The target is a DUF3310 domain-containing protein from Acetobacteraceae.

Target sequence: MADHPASAAPAAITYRHPSGVACIDIARHMSFCLGNAVRCVWRGWRASTHDGTSDLQHAVFYIHEWLGMEIRPRMPLSRRITDAVQRFAAVDDDACFSTIIRDLCRADFTHGNENAARHALNLITAEMERRKETQKMQDRETA

Starting minibinder sequence: STKDMARALNGNGPPFPGDATKGEKLEILEFAAEMYKDQLEDLKESVAGDPEAQKDPEIQEIIKEAEELIAEIEKMIEELKQ

A model of the two together, with the target as the first chain:
């Protein structure tokens, strides 16, 4: 992977949670759809070099895909994912982001727990609406 | 279970949002390859520790299918880069 953002962008492109947990430390243990939803939320929540709204829209797409699956397999709950989530949860600088990630994990690792996925979906959608309203207010202020 | 792990690896339907750009498709595929490789490694470790799974031909077929899926994803990545 070509990566030379020793510039100001590397942390902004790849949001680093204060716990040191990286997105892949969680997503690698998840289903395709919910792992990608985690990736999209992770990138889009703290995007400083691009519009994170597109990322959040893609997270919504993947959560809907997961909810629409005929069979939603329960992902194995291992010591590695349990340890990663515990480290993540012990240090939190954004309660909404943390809740979304934990909800997506609960959806995959608790059989039949589509309510957790829907809660994450609602939180993501609400954040997208907040960003849309903030942009509209800024546009009126500068117009 | 090991079978649930394999079923998660063998997802069906389209992997992309309908509006995904070429660059977004590459990101999705590269992430998928990384995820599936890690999950396959975990599955193989689980099988190594489970004598019943070692004898289960369905588990062996799932491993083979996962390896084929990863190879196909890598091929798709190369095709998109052209």
């Amino acid at each position: 992977m070509a990566d030379h953002p020793a510039s100001a962008a590397p942390a902004a492109i790849t949001y680093r949670h204060p716990s040191g947990v990286a997105c892949i430390d969680i997503a690698r243990h998840m289903s395709f759809c919910l792992g990608n939803a985690v990736r999209c939320v992770w990138r889009g929540w703290r995007a400083s070099t691009h519009d994170g709204t597109s990322d959040l829209q893609h997270a919504v797409f993947y959560i809907h895909e997961w909810l629409g699956m005929e069979i939603r397999p329960r992902m194995p709950l291992s010591r590695r994912i349990t340890d990663a989530v515990q480290r993540f949860a012990a240090v939190d600088d954004d309660a909404c982001f943390s809740t979304i990630i934990r909800d997506l994990c609960r959806a995959d690792f608790t059989h039949g727990n589509e309510n957790a996925a829907r809660h994450a979906l609602n939180l993501i959608t609400a954040e997208m609406e907040r960003r849309k309203e903030t942009q509209k207010m800024q546009d009126r202020e500068t117009a | 279970s090991t079978k649930d792990m394999a079923r998660a690896l063998n997802g069906n339907g389209p992997p992309f949002p309908g509006d995904a750009t070429k660059g977004e498709k590459l990101e999705i595929l590269e992430f998928a390859a990384e995820m599936y490789k890690d999950q396959l490694e975990d599955l193989k470790e689980s099988v190594a520790g489970d004598p019943e799974a070692q004898k289960d031909p369905e588990i062996q077929e799932i491993i083979k299918e996962a390896e084929e899926l990863i190879a196909e994803i890598e091929k798709m990545i190369e095709e998109l880069k052209q």

All the structures and changes in binding described here are computed, not measured.

Q: Is it fair to say that changing the binder's Phe16 to Gly and Pro17 to Ile improves predicted binding over the parent, here the starting design?

A: No; it is predicted to bind far worse. In the parent, both residues lie in a loop, where Pro17 rests against the target's His58, Phe61 and Tyr62, and Phe16 only grazes the last two. The variant has no reliable modelled position on the target. Losing a rigid proline and adding a flexible glycine may disorder the loop, but this design cannot separate the two effects.

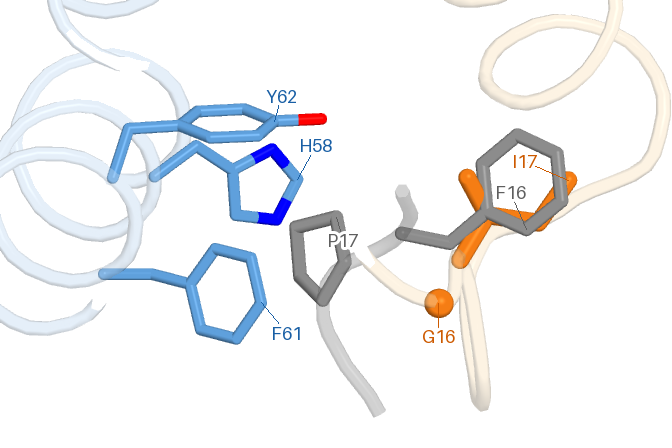
Phe16 to Gly and Pro17 to Ile, laid onto the parent's pose, with old side chains in gray, new in orange, and target His58, Phe61 and Tyr62 in blue. Here and below, any dashes link polar atoms that lie close in one sampled model; only those that persist from model to model count as bonds in the text.

Q: Does changing Asp19 to Phe and Gln39 to Ser weaken or strengthen the binder's predicted grip?

A: It weakens the predicted grip greatly. The parent's Asp19, in the loop, hydrogen bonds to target His58, while Gln39, in helix 2, bonds to the backbone of target Arg28 and Met30. No trustworthy complex emerges for the variant. Phenylalanine cannot supply the first bond and serine may be too short for the others, so either substitution could be responsible.

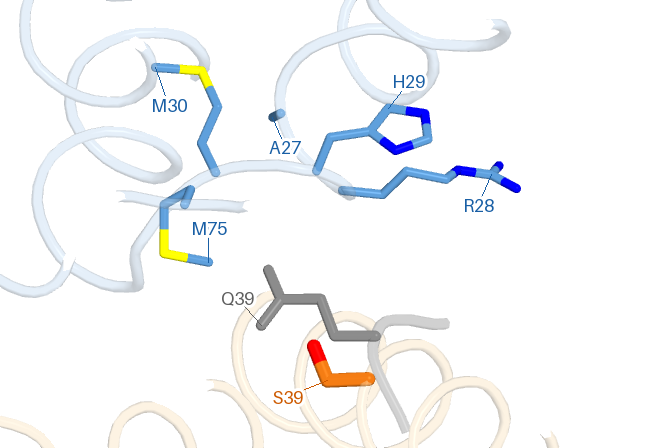
Gln39 to Ser, near target Arg28, His29 and Met30.

Q: Is the binder likely to gain or lose affinity with Pro17 to Glu alone?

A: It is expected to lose a great deal. Proline's ring lies against target His58, Phe61 and Tyr62, whereas the glutamate variant cannot be placed with confidence. A flexible, charged side chain is probably a poor match for this aromatic patch, and it gives up proline's restraint on the backbone.

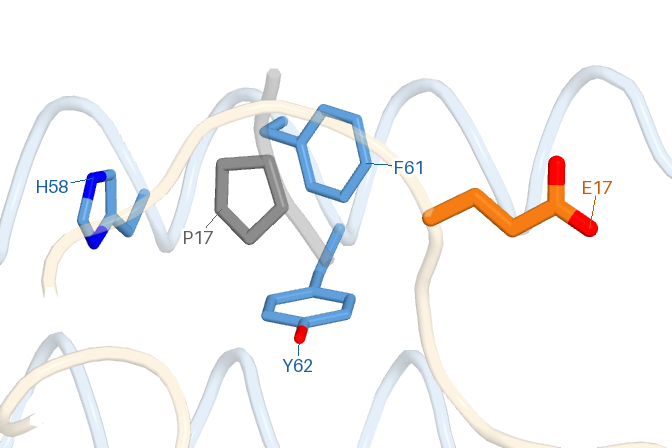
Pro17 to Glu, laid onto the parent's pose beside target His58, Phe61 and Tyr62.

Q: With Glu24 to Asp and Pro57 to Glu, is the binder predicted to hold the target more tightly or more loosely than the parent does?

A: More tightly, by prediction, and this design becomes the parent. Glu24, in helix 2, skims target Ser54 and His58, and the shorter Asp24 skims only His58. Binder position 57, in helix 4, makes no consistent target contact with either side chain. The contacts do not explain the gain, and neither substitution can be credited alone.

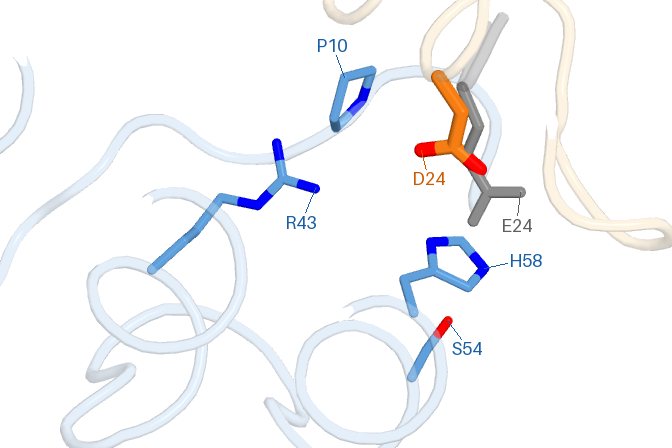
Glu24 to Asp, with target Pro10, Arg43, Ser54 and His58.

Q: Would a binder with Glu27 to Phe and Glu34 to Asp be expected to bind less well than the parent?

A: Yes, it is expected to bind far less well. Both glutamates project from helix 2. Glu27 forms salt bridges with target Arg39 and Arg43, while Glu34 lies against target Ile24 and pairs with target Arg28. The variant finds no convincing placement. Phenylalanine removes a charge suited to the arginines, and aspartate shortens the reach of the other acid; either or both may matter.

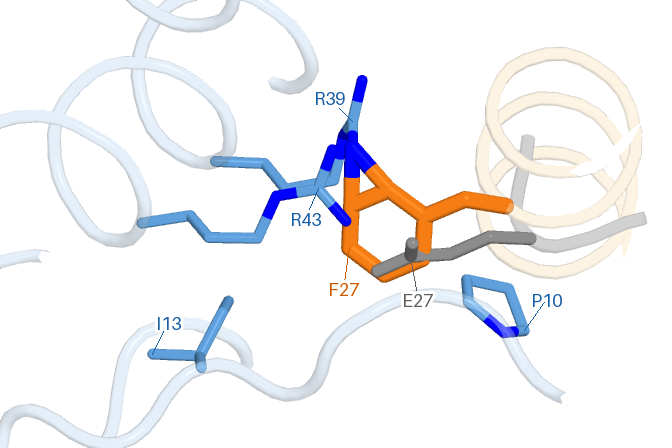
Glu27 to Phe, beside target Arg39 and Arg43.

Q: Can we say that the binder with Pro17 to Thr outperforms the parent in predicted binding?

A: We cannot; its predicted binding is far poorer. Proline's fit against target His58, Phe61 and Tyr62 again gives way to an uncertain complex. Threonine is small and uncharged, so charge alone cannot explain the losses at this position. Isoleucine, glutamate and threonine all lack the ring, which suggests that proline's shape and stiffness are what count.

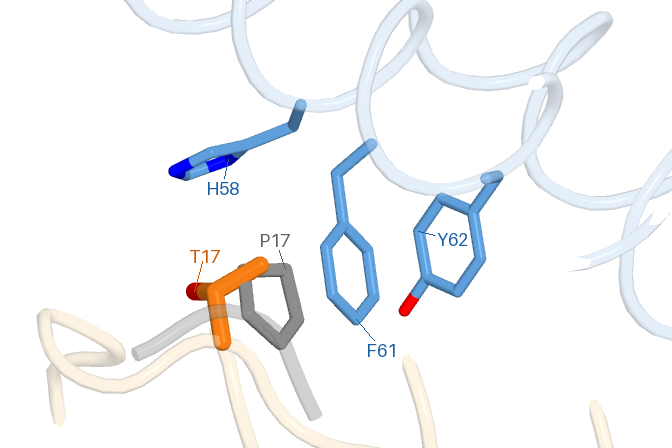
Pro17 to Thr, overlaid on the parent's pose with target His58, Phe61 and Tyr62.

Q: Do Ile28 to Tyr and Asp38 to Ile loosen or tighten the binder's modelled grip?

A: They loosen the modelled grip severely. In helix 2, Ile28 sits against target Phe32, but Tyr28 instead meets the target's Asn36, Cys40 and Tyr62 and hydrogen bonds to its His58. Binder position 38 trades a salt bridge with target Arg80 for packing against target Arg28. The whole binder shifts, making some new contacts and losing others, including that of its Pro14 with target Phe32. The new contacts apparently do not make up for the disturbed fit.

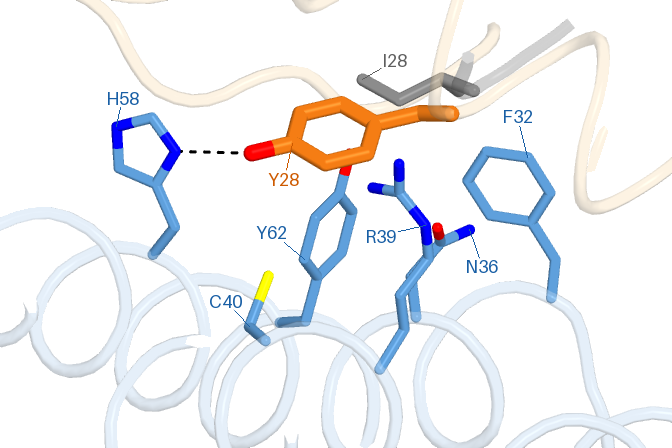
Ile28 to Tyr, among target Phe32, Asn36, Cys40, His58 and Tyr62.

Q: Should we expect the binder to gain or lose affinity with Glu27 to Asp and Asp42 to Tyr?

A: A loss is predicted. Glu27 lies along target Arg39 and pairs with both it and Arg43, whereas Asp27 keeps only the Arg43 bridge. Farther along helix 2, Asp42 hardly reaches target Arg80, while Tyr42 settles against that arginine and target Ser78. The shortened acid is a plausible cause, although the tyrosine's effect is not separated from it.

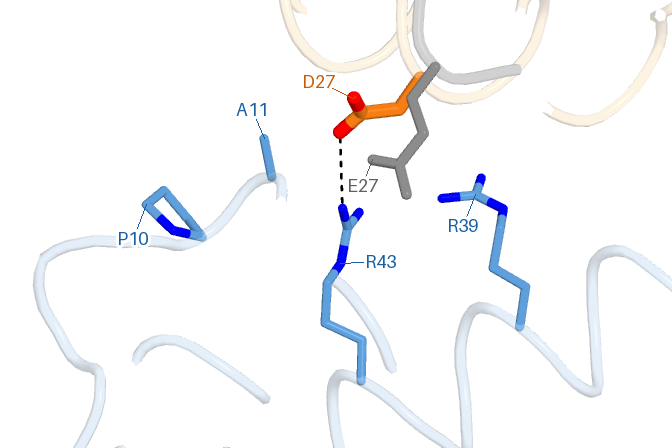
Glu27 to Asp, with target Pro10, Ala11, Arg39 and Arg43.

Q: Does Ala32 to Gly in the binder make predicted binding tighter or looser?

A: Predicted binding is tighter, and this design is the new parent. Ala32, in helix 2, presses on target Phe32, whereas glycine only brushes it. The binder's Phe31 also loses contact with target Gly35. Glycine usually destabilizes a helix, and lost contacts do not explain a gain. Perhaps removing the methyl group gives the target's ring more room.

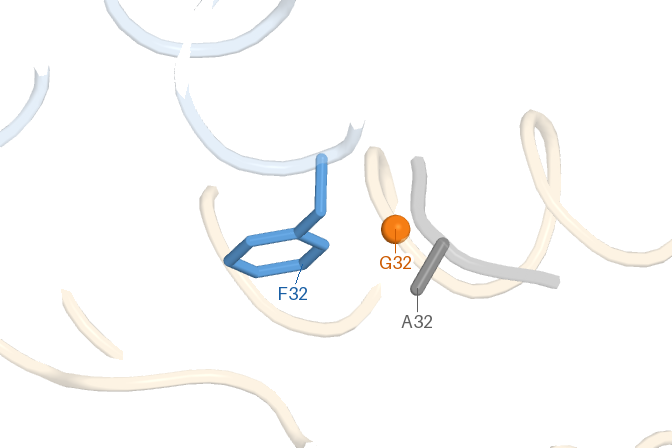
Binder Ala32 to Gly, next to target Phe32.

Q: Would changing the binder's Met5 to Gln and Glu34 to Ile reduce predicted binding?

A: No, it is predicted to bind better, and both substitutions are carried forward. Gln5, in helix 1, rests on target Pro76 as methionine does. Ile34 keeps the contact with target Ile24, and the binder's Phe31 picks up target Cys23. Isoleucine may be a better partner than glutamate for the hydrophobic Ile24, but the gain belongs to the pair.

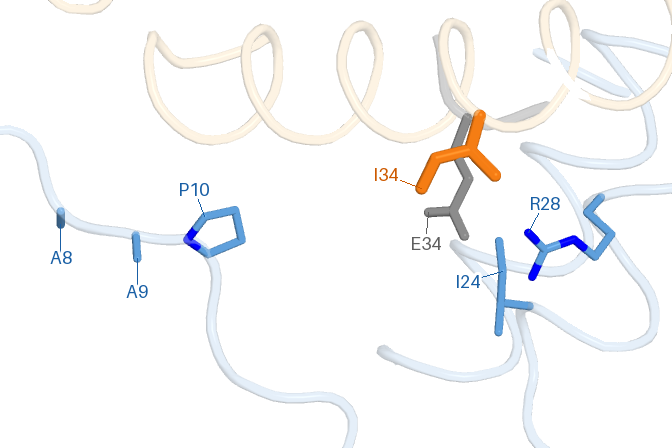
Glu34 to Ile, near target Ile24 and Arg28.

Q: Is it true that the binder with Gln39 to Lys beats the parent in predicted binding?

A: No; the two are predicted to be on par, and the parent stays. Like glutamine, lysine hydrogen bonds to the backbone of target Arg28 and Met30, though the binder's Phe31 loses target Cys23. A long side chain that donates hydrogen bonds seems sufficient here, with or without a charge.

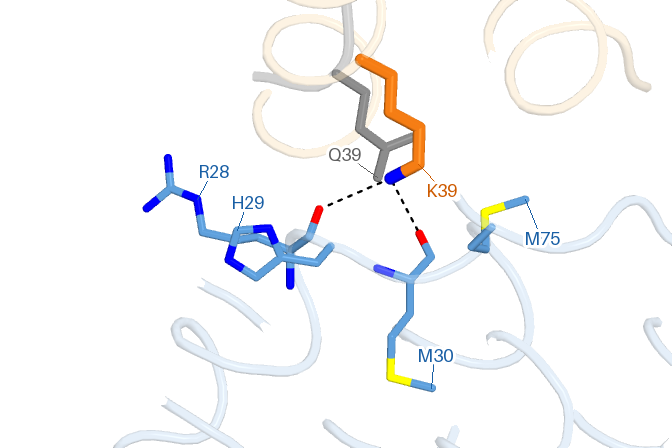
Gln39 to Lys, with target Arg28, His29, Met30 and Met75.

Q: Is the binder's computed grip weaker or stronger with Gln5 to His and Ala8 to Ile?

A: The computed grip is weaker. In helix 1, His5 keeps only a faint version of glutamine's contact with target Pro76. Ala8 meets target Met75, and the larger Ile8 reaches target Pro73 and Pro76 as well. Meanwhile, binder Gln39 loses its bond to the backbone of target Arg28, and binder Phe31 loses target Cys23. Extra bulk may nudge helix 2 out of place, though the histidine could also contribute.

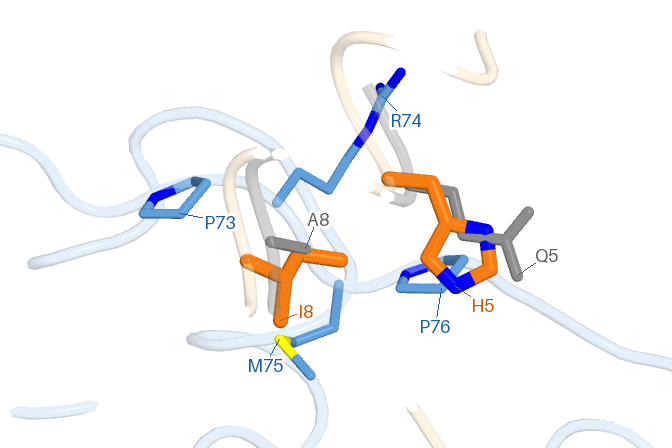
Gln5 to His and Ala8 to Ile, alongside target Pro73, Arg74, Met75 and Pro76.

Q: Is affinity likely to rise or fall when the binder takes Gly32 to Asp and Ile34 to Ser?

A: It is predicted to fall sharply. Where glycine scarcely meets target Phe32, Asp32 presses against it and hydrogen bonds to target Asn36. Ser34 gives up isoleucine's packing on target Ile24 and just grazes target Arg28. Among other rearrangements, binder Pro15 leaves target Phe32. Crowding a charge against that ring could be costly, as could the loss of hydrophobic contact at position 34.

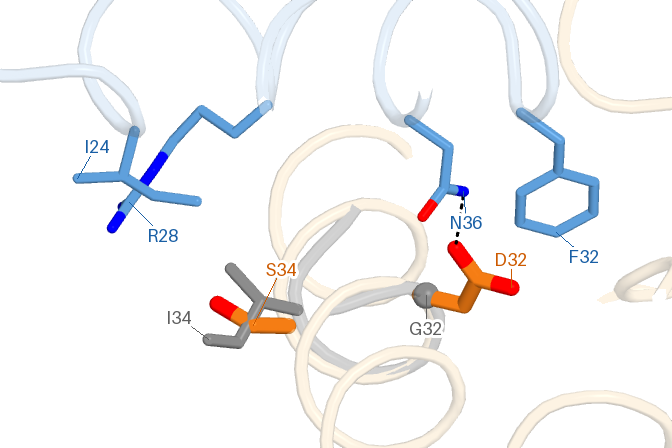
Gly32 to Asp and Ile34 to Ser, with target Ile24, Arg28, Phe32 and Asn36.

Q: With Phe16 to Ile, is the binder expected to hold on more tightly or more loosely?

A: Neither; it is expected to bind about as well, and the parent is retained. Both side chains touch target Phe61 and Tyr62 only lightly. The binder's neighboring Pro15 gains packing against target Tyr62 and Glu65, without evident benefit. Position 16 does not appear to need an aromatic ring.

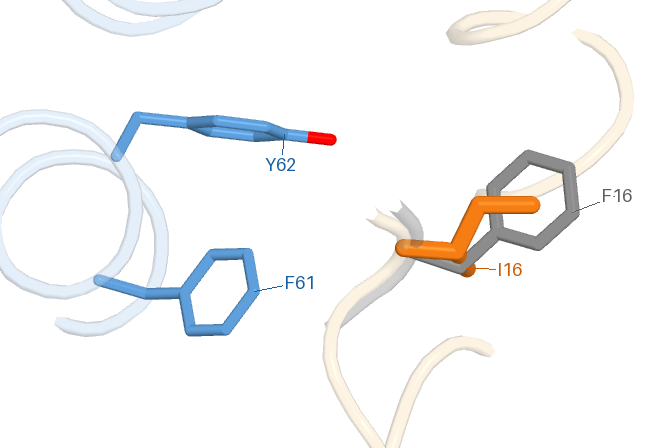
Phe16 to Ile, beside target Phe61 and Tyr62.

Q: Would the binder with Met35 to Lys be predicted to bind less well than the parent?

A: No, the prediction is for better binding, and it becomes the parent. Met35, in helix 2, lies against target Phe32. Lysine keeps that contact, adds target Ser31 and hydrogen bonds to the backbone of target Met30. Other contacts adjust: binder Phe31, for example, gains the target's Phe32 and Gly35 and loses its Cys23. Lysine's carbon chain probably stands in for methionine, while its amino group supplies a bond that methionine cannot.

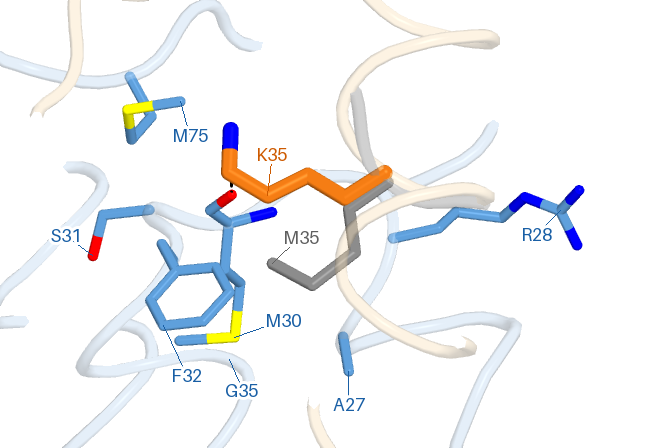
Met35 to Lys, near target Met30, Ser31 and Phe32.

Q: Is it fair to say that Phe16 to Ala improves the binder's predicted performance?

A: No; predicted binding is far worse. Phe16 makes only glancing contact with target Phe61 and Tyr62, yet with alanine no dependable complex is modelled. Those contacts hardly explain so large a loss. Since isoleucine is tolerated, and the earlier design containing Gly16 also fares badly, a bulky hydrophobic residue may be needed to support the loop's shape.

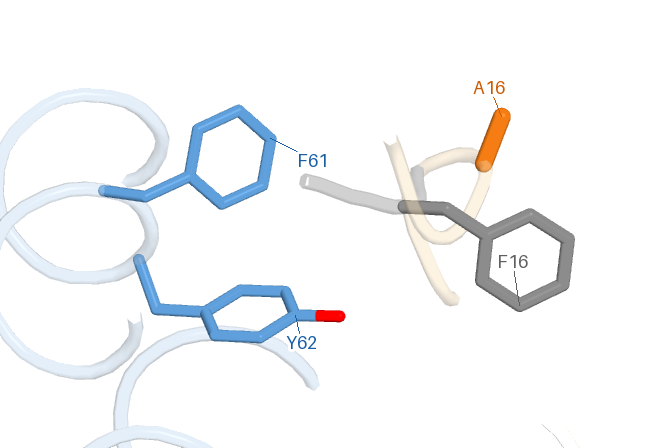
Phe16 to Ala, laid onto the parent's pose near target Phe61 and Tyr62.

Q: Does Asp19 to Thr weaken or strengthen the binder's predicted grip?

A: Neither; the predicted grip is essentially unchanged, and Asp19 stays. Threonine hydrogen bonds to target His58 just as aspartate does, although binder Ala8 loses contact with target Pro76. The bond seems to matter more than the negative charge.

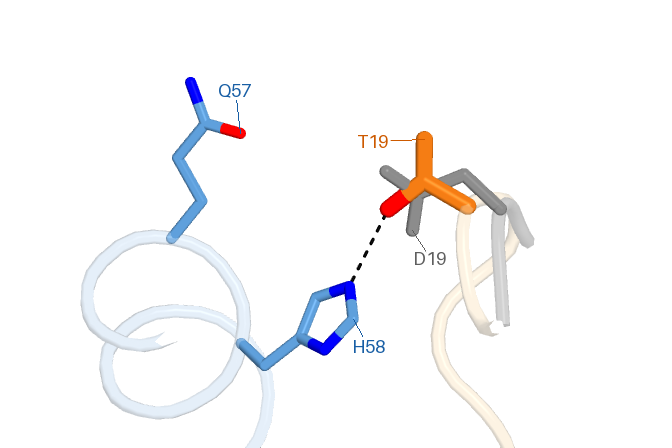
Asp19 to Thr, beside target Gln57 and His58.

The best design overall carries Met5 to Gln, Glu24 to Asp, Ala32 to Gly, Glu34 to Ile, Met35 to Lys and Pro57 to Glu. It is predicted to bind far better than the starting design, with a confidently modelled interface.

Final sequence: STKDQARALNGNGPPFPGDATKGDKLEILEFGAIKYKDQLEDLKESVAGDPEAQKDEEIQEIIKEAEELIAEIEKMIEELKQ

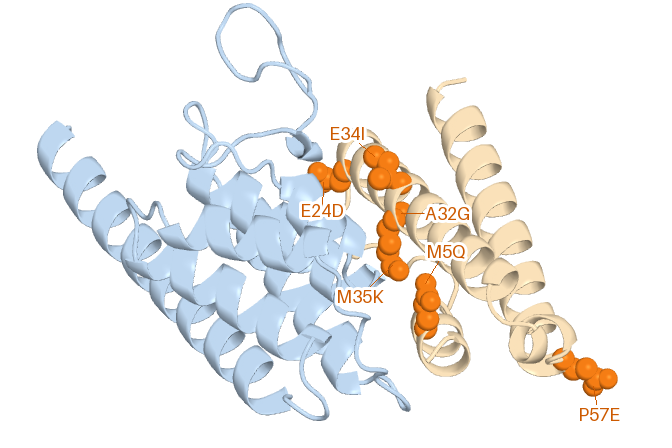
The final complex, with the target in pale blue, the binder in pale orange, and side chains that differ from the start as orange spheres.

What, then, does this target want from a binder? The predictions favor a well-shaped loop against its His58, Phe61 and Tyr62. On the binder, that means proline at 17, a bulky hydrophobic residue at 16 and probably a hydrogen-bonding side chain at 19.

They also favor surrounding target Phe32 without crowding it. The binder's Pro14, Pro15, Ile28, Phe31, Lys35 and Tyr36 all meet that ring, although only positions 28 and 35 among them are varied here. Glycine at 32 and lysine at 35 each help as single substitutions. Elsewhere on helix 2, a long hydrogen-bond donor at 39 suits the target's backbone. Paired substitutions point, less certainly, to glutamate at 27 for target Arg39 and Arg43, isoleucine at 34 for target Ile24, an acid at 38 for the target's nearby arginines, and a small residue at 8 in helix 1.

Above all, the predictions argue against replacing the binder's Pro17 or shrinking its residue 16. More tentatively, they discourage tyrosine at 28, a charge at 32, and shortening or removing the acid at 27, even in designs that make new contacts.